Interviewer: What kind of surface does this minibinder cover on its target, a YecA family protein from Thiotrichaceae?

The target sequence is MKSELPDYVGVERALGRANVDFSSAEIHGMACGLLVVDQATAPDTWFAQVLEGNPQDFHVQEARSLLKELFSAARQQLNDSGMAFELFLPEDDALETRVEAMQDWCQGFSFGLALAGVKDMRTLPDDSREWTEDVVRIGSSGELEMEDEEEGEESLAEIIEYLRVGVLMMNEELQPMKAAPHIH

The starting binder is MSKLEKKAEKIKDKHPRFYAIFLFMIFLLYSDDFPDYLEEKYEDDDLDEEELEELAEEKREILEEKFEEAFEKIEDATSKEIKKLIKEIGEEN

A model of the two together, with the target as the first chain:
Amino acid sequence: MKSELPDYVGVERALGRANVDFSSAEIHGMACGLLVVDQATAPDTWFAQVLEGNPQDFHVQEARSLLKELFSAARQQLNDSGMAFELFLPEDDALETRVEAMQDWCQGFSFGLALAGVKDMRTLPDDSREWTEDVVRIGSSGELEMEDEEEGEESLAEIIEYLRVGVLMMNEELQPMKAAPHIH
Amino acid sequence: MSKLEKKAEKIKDKHPRFYAIFLFMIFLLYSDDFPDYLEEKYEDDDLDEEELEELAEEKREILEEKFEEAFEKIEDATSKEIKKLIKEIGEEN
Repeated sequence: MKSELPDYVGVERALGRANVDFSSAEIHGMACGLLVVDQATAPDTWFAQVLEGNPQDFHVQEARSLLKELFSAARQQLNDSGMAFELFLPEDDALETRVEAMQDWCQGFSFGLALAGVKDMRTLPDDSREWTEDVVRIGSSGELEMEDEEEGEESLAEIIEYLRVGVLMMNEELQPMKAAPHIH
Repeated sequence: MSKLEKKAEKIKDKHPRFYAIFLFMIFLLYSDDFPDYLEEKYEDDDLDEEELEELAEEKREILEEKFEEAFEKIEDATSKEIKKLIKEIGEEN
């Protein structure tokens, strides 16, 4: 399997044909939220949330195949220190569309944590909890006010980097908790 | 607050996305760190401690009202309508 994320526009179109109500960014965020809690998570819960159509439908099968690739890439990028992790976001859209996609990623991540059983952020280690609080705030924000396009581009890039570094930090902090040793 | 938690429990299986947001937003606004967050967000307003605590309580009351209204609408909401409700609730914070 490839470690690279699939083409964003291609996934977005396949989701549209399958009548999926989630954005591609949101779906990737949700995968990341599941995976930081348990890197061995199968994509079944994630599929159940995203793909509601007839499993025999060709468009649903096409979307499922691409989403399986996306989930596998997310797992590999989070857990292989030799690979760069990337948020799955559009690159060639207007600033406002890219900001919305970033916020969608945050909503997806928050939902993925809940699906993985994180109901109370007080159970998270302090640095992961503080970062997750910011993720929830970003995902629940209304329209962000930007004075000009150059300032907005710089702000978006800073937020994306903050999210990228934070999810990697959280993945490292939570994986030791899930890997408690078996003692016989 | 317990009334809202009871309503959230009733819908969590049908609307798990909204349930997750409810849990996390309640945590955010009722955490001990919330006034500090508001101080940072509104630092240009130079609010004192009493003003920050009043603002925090105002935000919590608004949040509870927004969730109460949303729970009355949520029964038959689509995924797109739920996304819109989440954004509307978050705009007040």

Designer: A mostly helical one, with hydrophobic side chains among polar and charged ones. The binder lays helix 2 across it, supported by helices 3 and 5. Every structure and every verdict on binding here is computed, not measured.

Interviewer: Each mutant is compared with its parent sequence, the best binder so far. Is there any binding benefit from L28Q?

Designer: None, it's a predicted liability. L28, on helix 2, rests against target M121, E133, V136 and R137. Glutamine adds a hydrogen bond to the backbone of target E133 but loses R137. That bond probably doesn't repay the cost of burying a polar amide, so leucine stays.

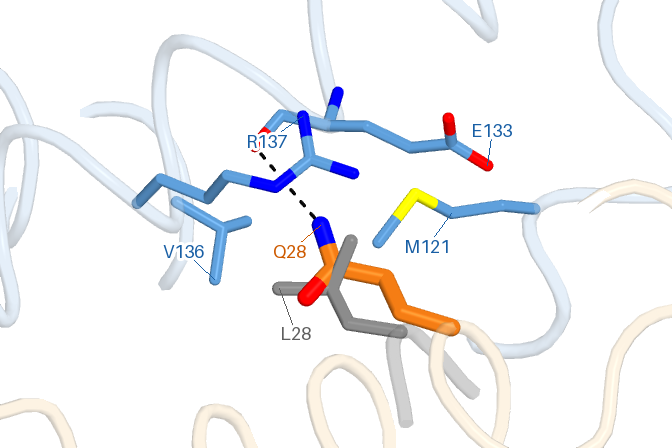
L28Q, with the old side chain in gray, the new one in orange, and target M121, E133, V136 and R137 in blue. Throughout, dashed lines are the polar contacts of just the one model drawn; the text goes by what most predictions agree on, which may be fewer bonds.

Interviewer: How does P16Q+E91S stack up against the parent sequence?

Designer: Roughly level in predicted binding. Position 16, on helix 2, meets target F111 as either proline or glutamine. Position 91, on helix 5, only grazes target S140 and G142 either way. Neither replacement is kept.

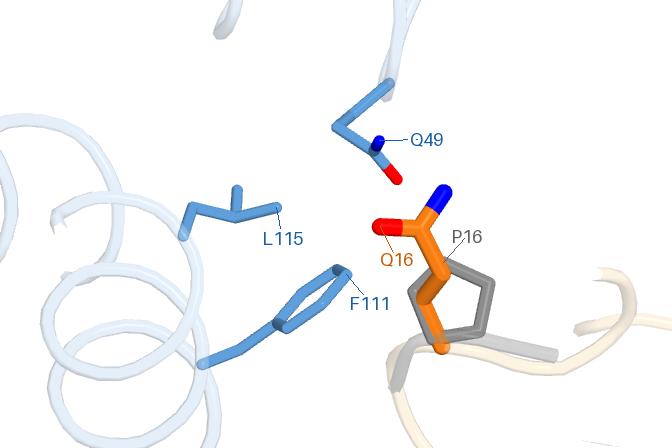
P16Q with target Q49, F111 and L115.

Interviewer: Would R17M+L28Q disrupt binding?

Designer: Yes, predicted binding is severely disrupted. R17, on helix 2, lies against target F22 and F111, forms a salt bridge with E26 and hydrogen-bonds to Q107. Methionine touches target Q107 and F111 but makes neither polar link, and binder K83 loses its salt bridge to target D104. Q28 retains only target E133 and V136. Since L28Q alone costs less, losing arginine probably adds to the damage.

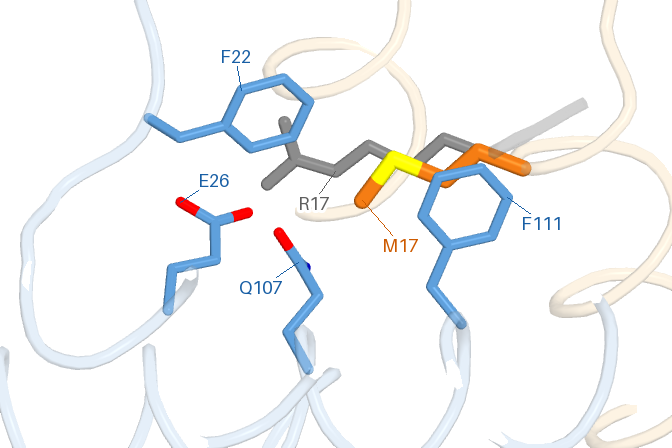
R17M with target F22, E26, Q107 and F111.

Interviewer: What does F24Y+N93L do to affinity?

Designer: It raises predicted affinity, and this mutant becomes the parent sequence. On helix 2, tyrosine preserves the ring's contacts with target S110, A114, M121 and V136, and adds hydrogen bonds to the backbone of A114 and V118. Position 93, in a loop, has no lasting target contact before or after. The new hydroxyl is the likelier cause, though the replacements aren't separated.

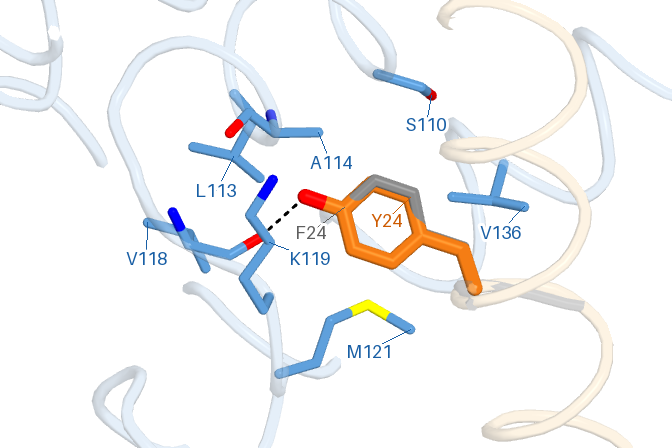
F24Y with target S110, A114, V118, M121 and V136.

Interviewer: Any binding benefit from F27L?

Designer: No predicted benefit, and no harm. F27, on helix 2, lies against target M121, R122, R129 and E133, whereas leucine meets only D120. Elsewhere, binder I21 gains target Q107, and binder K83 loses a salt bridge to target E26. The ring seems dispensable in this largely charged neighborhood, but the parent sequence stands.

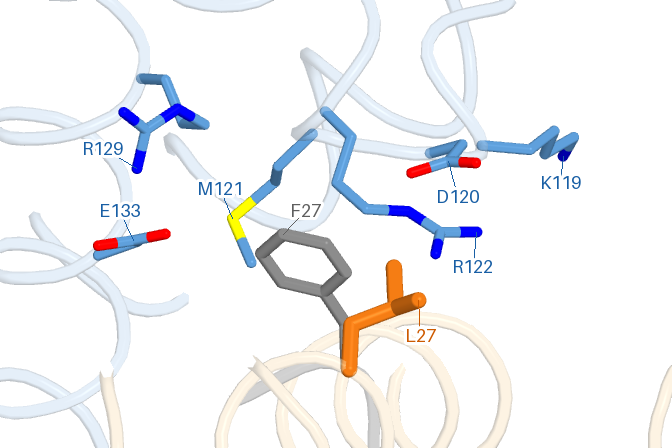
F27L with target D120, M121, R122, R129 and E133.

Interviewer: How does A20Y compare with the parent sequence?

Designer: Far ahead in predicted binding, so it carries forward. The alanine, on helix 2, hardly reaches target F111 and A114, while tyrosine settles against both and against K119. The ring probably fills space that a methyl group leaves empty. Binder R17 also gains a salt bridge and a hydrogen bond to target D21, and binder I21 meets target Q107. In exchange, binder P16 leaves target F111, and binder S79 loses backbone-mediated hydrogen bonds with target D21.

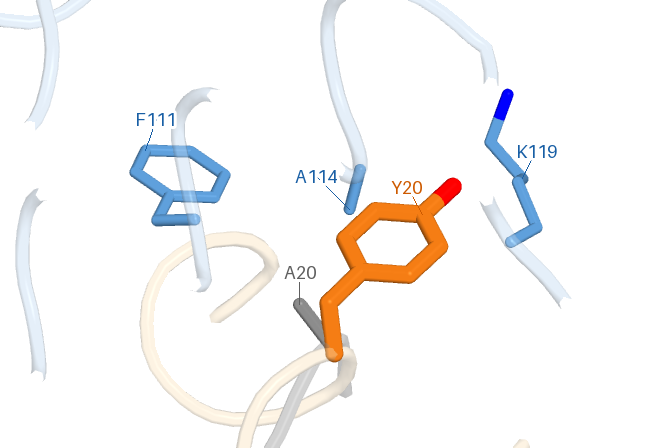
A20Y with target F111, A114 and K119.

Interviewer: Would F18W+Y20D disrupt binding?

Designer: Yes, binding is predicted to weaken. On helix 2, F18 only brushes target Q107, while tryptophan leans on Q107 and F111. Aspartate at 20 keeps target A114 and forms a salt bridge with K119, but gives up F111. Binder R17 also loses its links to target D21 and E26. The new contacts apparently can't cover those losses, though neither replacement can be blamed alone.

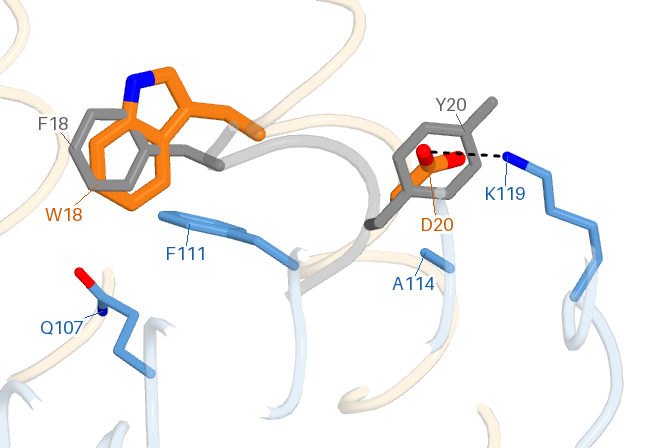
F18W+Y20D with target Q107, F111, A114 and K119.

Interviewer: What does G90L do to affinity?

Designer: It lowers predicted affinity sharply. G90, on helix 5, skims target S140, and leucine presses against it. Meanwhile, binder M25 loses that serine, binder Y24 loses its hydrogen bond to target A114, and binder D33 loses its salt bridge to target R129. The added bulk may nudge the binder out of position.

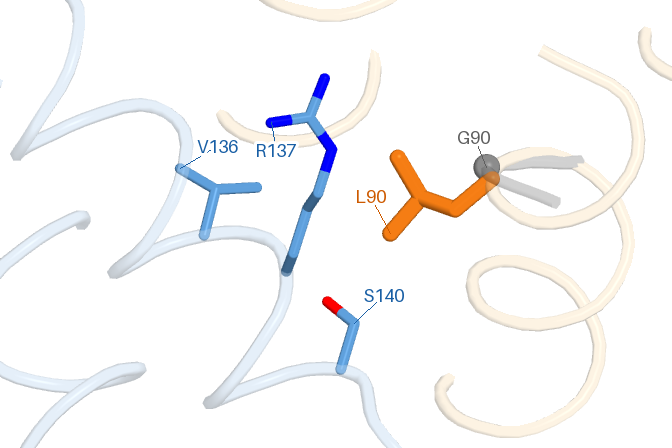
G90L with target V136, R137 and S140, the old binder laid onto the new pose.

Interviewer: Does binding gain anything from M25F+L28D?

Designer: Nothing, the pair is a large predicted liability. Position 25, on helix 2, contacts target S140 with either side chain. Aspartate at 28 trades leucine's packing for a salt bridge with target R137, while placing its negative charge beside target E133. Binder R17 also loses target D21 as nearby contacts shift. Together with L28Q, this suggests that position 28 needs a nonpolar side chain, although M25F may contribute.

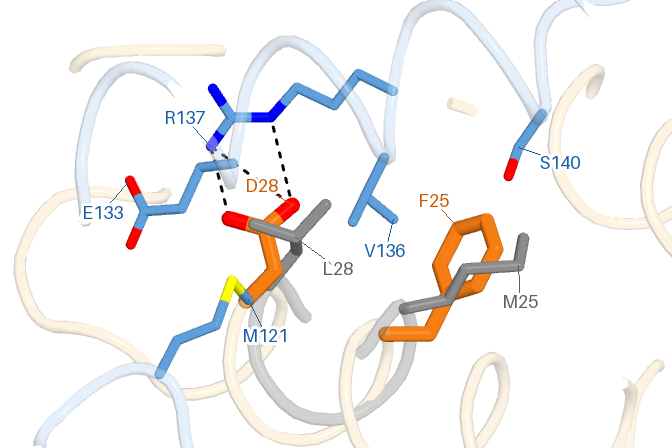
M25F+L28D with target M121, E133, V136, R137 and S140.

Interviewer: Where does Y24L+K83H stand against the parent sequence?

Designer: Far behind in modelled binding. Leucine still fits against target S110, M121 and V136, but has no hydroxyl for the backbone of A114 and V118. On helix 5, the shorter, mostly neutral histidine exchanges lysine's salt bridges with target E26 and D104 for a hydrogen bond to Q107. Either loss could matter.

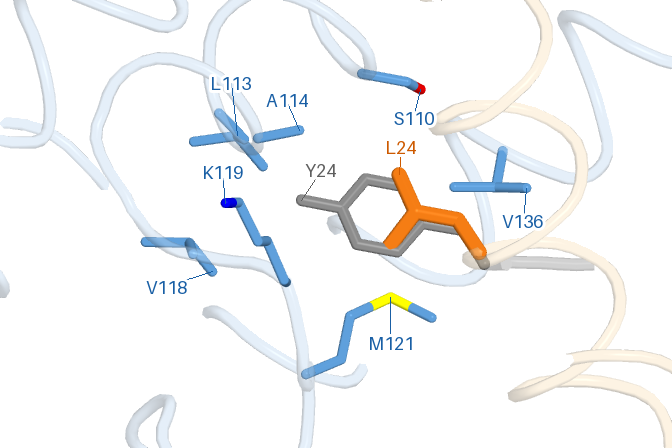
Y24L with target S110, A114, V118, M121 and V136.

Interviewer: Would I21V+S79P disturb binding?

Designer: No, predicted binding looks undisturbed. Valine, on helix 2, reaches target Q107 as isoleucine does. On helix 5, proline rests against target D21 where serine makes a hydrogen bond, and binder Y24 picks up target L113. With no clear advantage, the pair isn't kept.

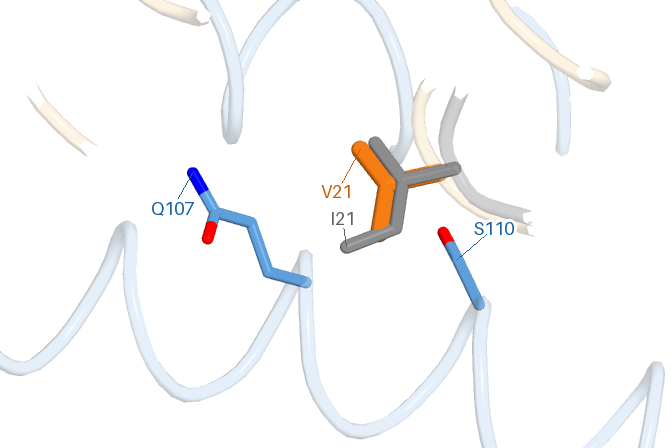
I21V with target Q107 and S110.

Interviewer: What happens to affinity with I21Q+E91P?

Designer: Nothing meaningful, as computed affinity holds steady. Glutamine loosens the contact with target Q107, while proline meets target S141 where glutamate only skims S140. Binder Y37 loses target R137. Position 21 seems tolerant, and the parent sequence is unchanged.

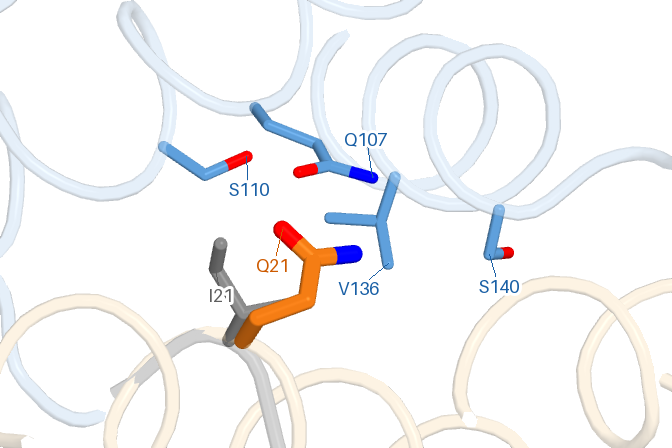
I21Q with target Q107, S110, V136 and S140.

Interviewer: Any binding benefit from F27Q+F34Y?

Designer: Yes, a predicted benefit, and both enter the parent sequence. Glutamine gives up the ring's contacts with target R122 and E133, stays against M121, and hydrogen-bonds to the backbone of K119 and M121. Neither phenylalanine nor leucine has a side chain that can make those bonds. On helix 3, position 34 goes from no stable contact to brushing target R137, and binder D33 no longer sits near the like charge of target E133. Glutamine is a plausible source of the gain, but it isn't isolated.

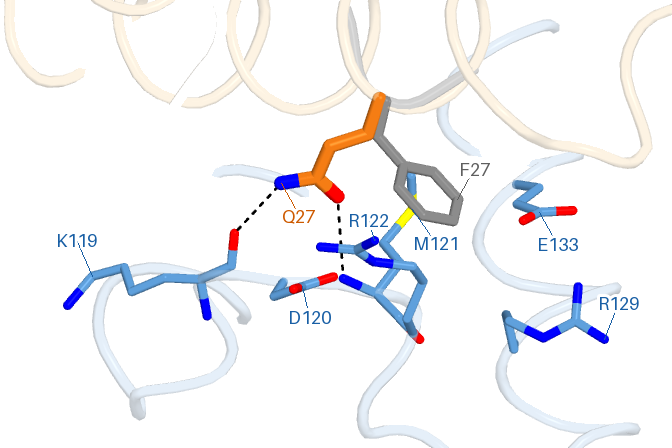
F27Q with target K119, M121, R122 and E133.

Interviewer: How does Q27F+Y37E stack up against this parent sequence?

Designer: Far behind in predicted binding. Phenylalanine recovers target R122 and E133 but forfeits the backbone hydrogen bonds. On helix 3, glutamate keeps tyrosine's contact with target R137 and adds a salt bridge. That charge pair doesn't rescue the mutant, and removing the tyrosine ring may carry its own cost.

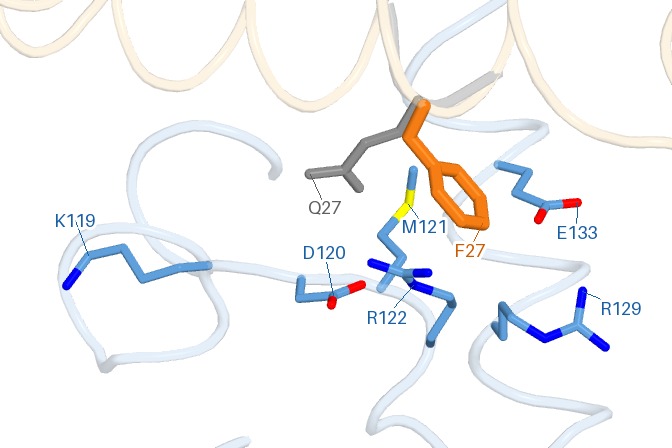
Q27F with target K119, M121, R122 and E133.

Interviewer: Would M25T+E91S disrupt binding?

Designer: Yes, the predicted loss is large. The shorter threonine loses methionine's hold on target S140, while position 91 still just grazes target S140 and G142. Binder R17 lets go of target D21, and binder I21 of target Q107, though binder P16 and S79 gain packing. Because E91S appears harmless alongside P16Q, M25T is the stronger suspect.

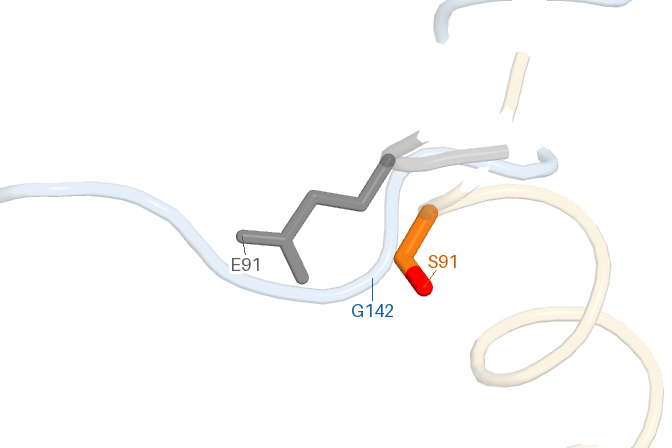
E91S with target G142.

Interviewer: What does L23T+E91M do to affinity?

Designer: It's expected to hold steady. L23, on helix 2, has only a glancing contact with target K119, which threonine drops. Methionine at 91 stays as marginal to target S140 and G142 as glutamate. Both positions look peripheral, and neither replacement is kept.

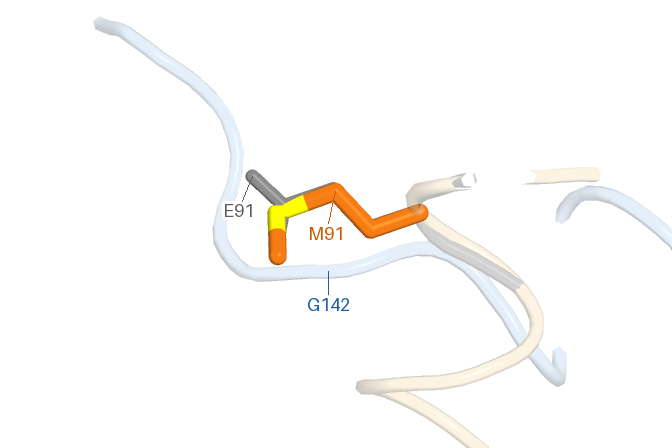
E91M with target G142.

Interviewer: Is there a binding benefit from R17F?

Designer: None, it's a major predicted liability. Phenylalanine keeps target F22 and F111 and adds Q107 and G108, but cannot reproduce arginine's salt bridges to D21 and E26 or its hydrogen bond to the D21 backbone. Packing also shifts along helix 2, with binder Q27 and L28 losing target M121. As with methionine here, hydrophobic contact seems a poor substitute for the charged tip.

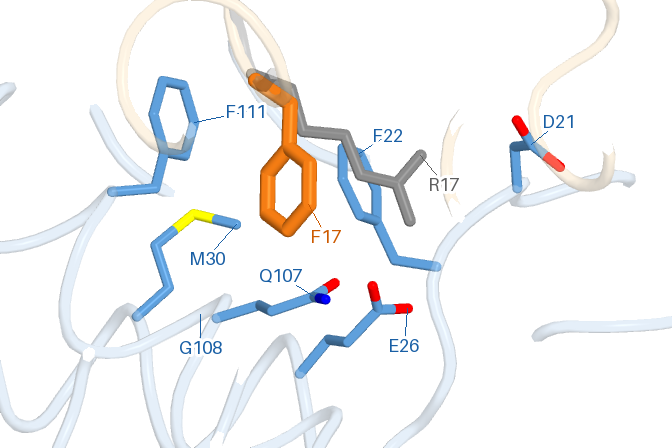
R17F with target D21, F22, E26, Q107, G108 and F111.

Interviewer: Which design is best overall?

Designer: The one carrying A20Y+F24Y+F27Q+F34Y+N93L. Its predicted binding is far better than the starting binder's, and its interface is modelled with confidence.

Its sequence is MSKLEKKAEKIKDKHPRFYYIFLYMIQLLYSDDYPDYLEEKYEDDDLDEEELEELAEEKREILEEKFEEAFEKIEDATSKEIKKLIKEIGEEL

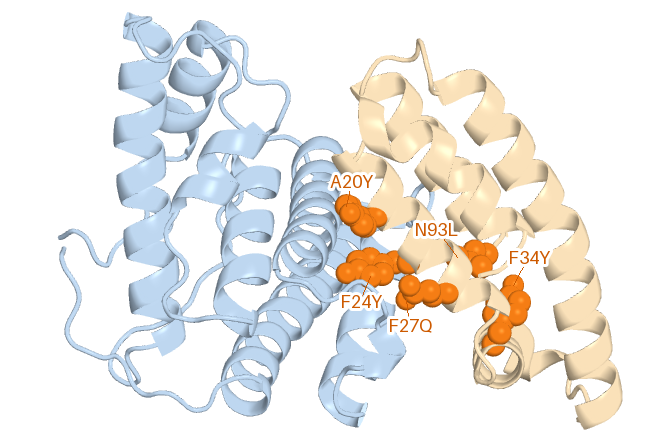
The final complex, with the target in pale blue, the binder in pale orange, and side chains that differ from the start as orange spheres.

Interviewer: So what does this target want from a binder?

Designer: The predictions favor a helix 2 whose side chains combine packing with well-placed polar groups. Single replacements make the clearest case for arginine at 17, spanning target F22 and F111 and the acidic D21 and E26; tyrosine at 20, against target F111, A114 and K119; and leucine at 28, against target M121 and V136.

Paired replacements point, less certainly, to tyrosine at 24 and glutamine at 27, both hydrogen-bonding to the target backbone, and to methionine at 25, reaching target S140. Around that core, the favored design keeps binder K83 paired with target E26 and D104, binder D33 with target R129, and binder Y37 against target R137. Binder positions 16, 21, 23, 79 and 91 appear more forgiving.

The predictions argue against a hydrophobic replacement at 17, a polar or acidic one at 28, and bulk in place of glycine at 90. They also caution against trusting a new salt bridge, since the mutants that gain one through an acidic side chain at 20, 28 or 37 all lose other interactions and are expected to bind more weakly.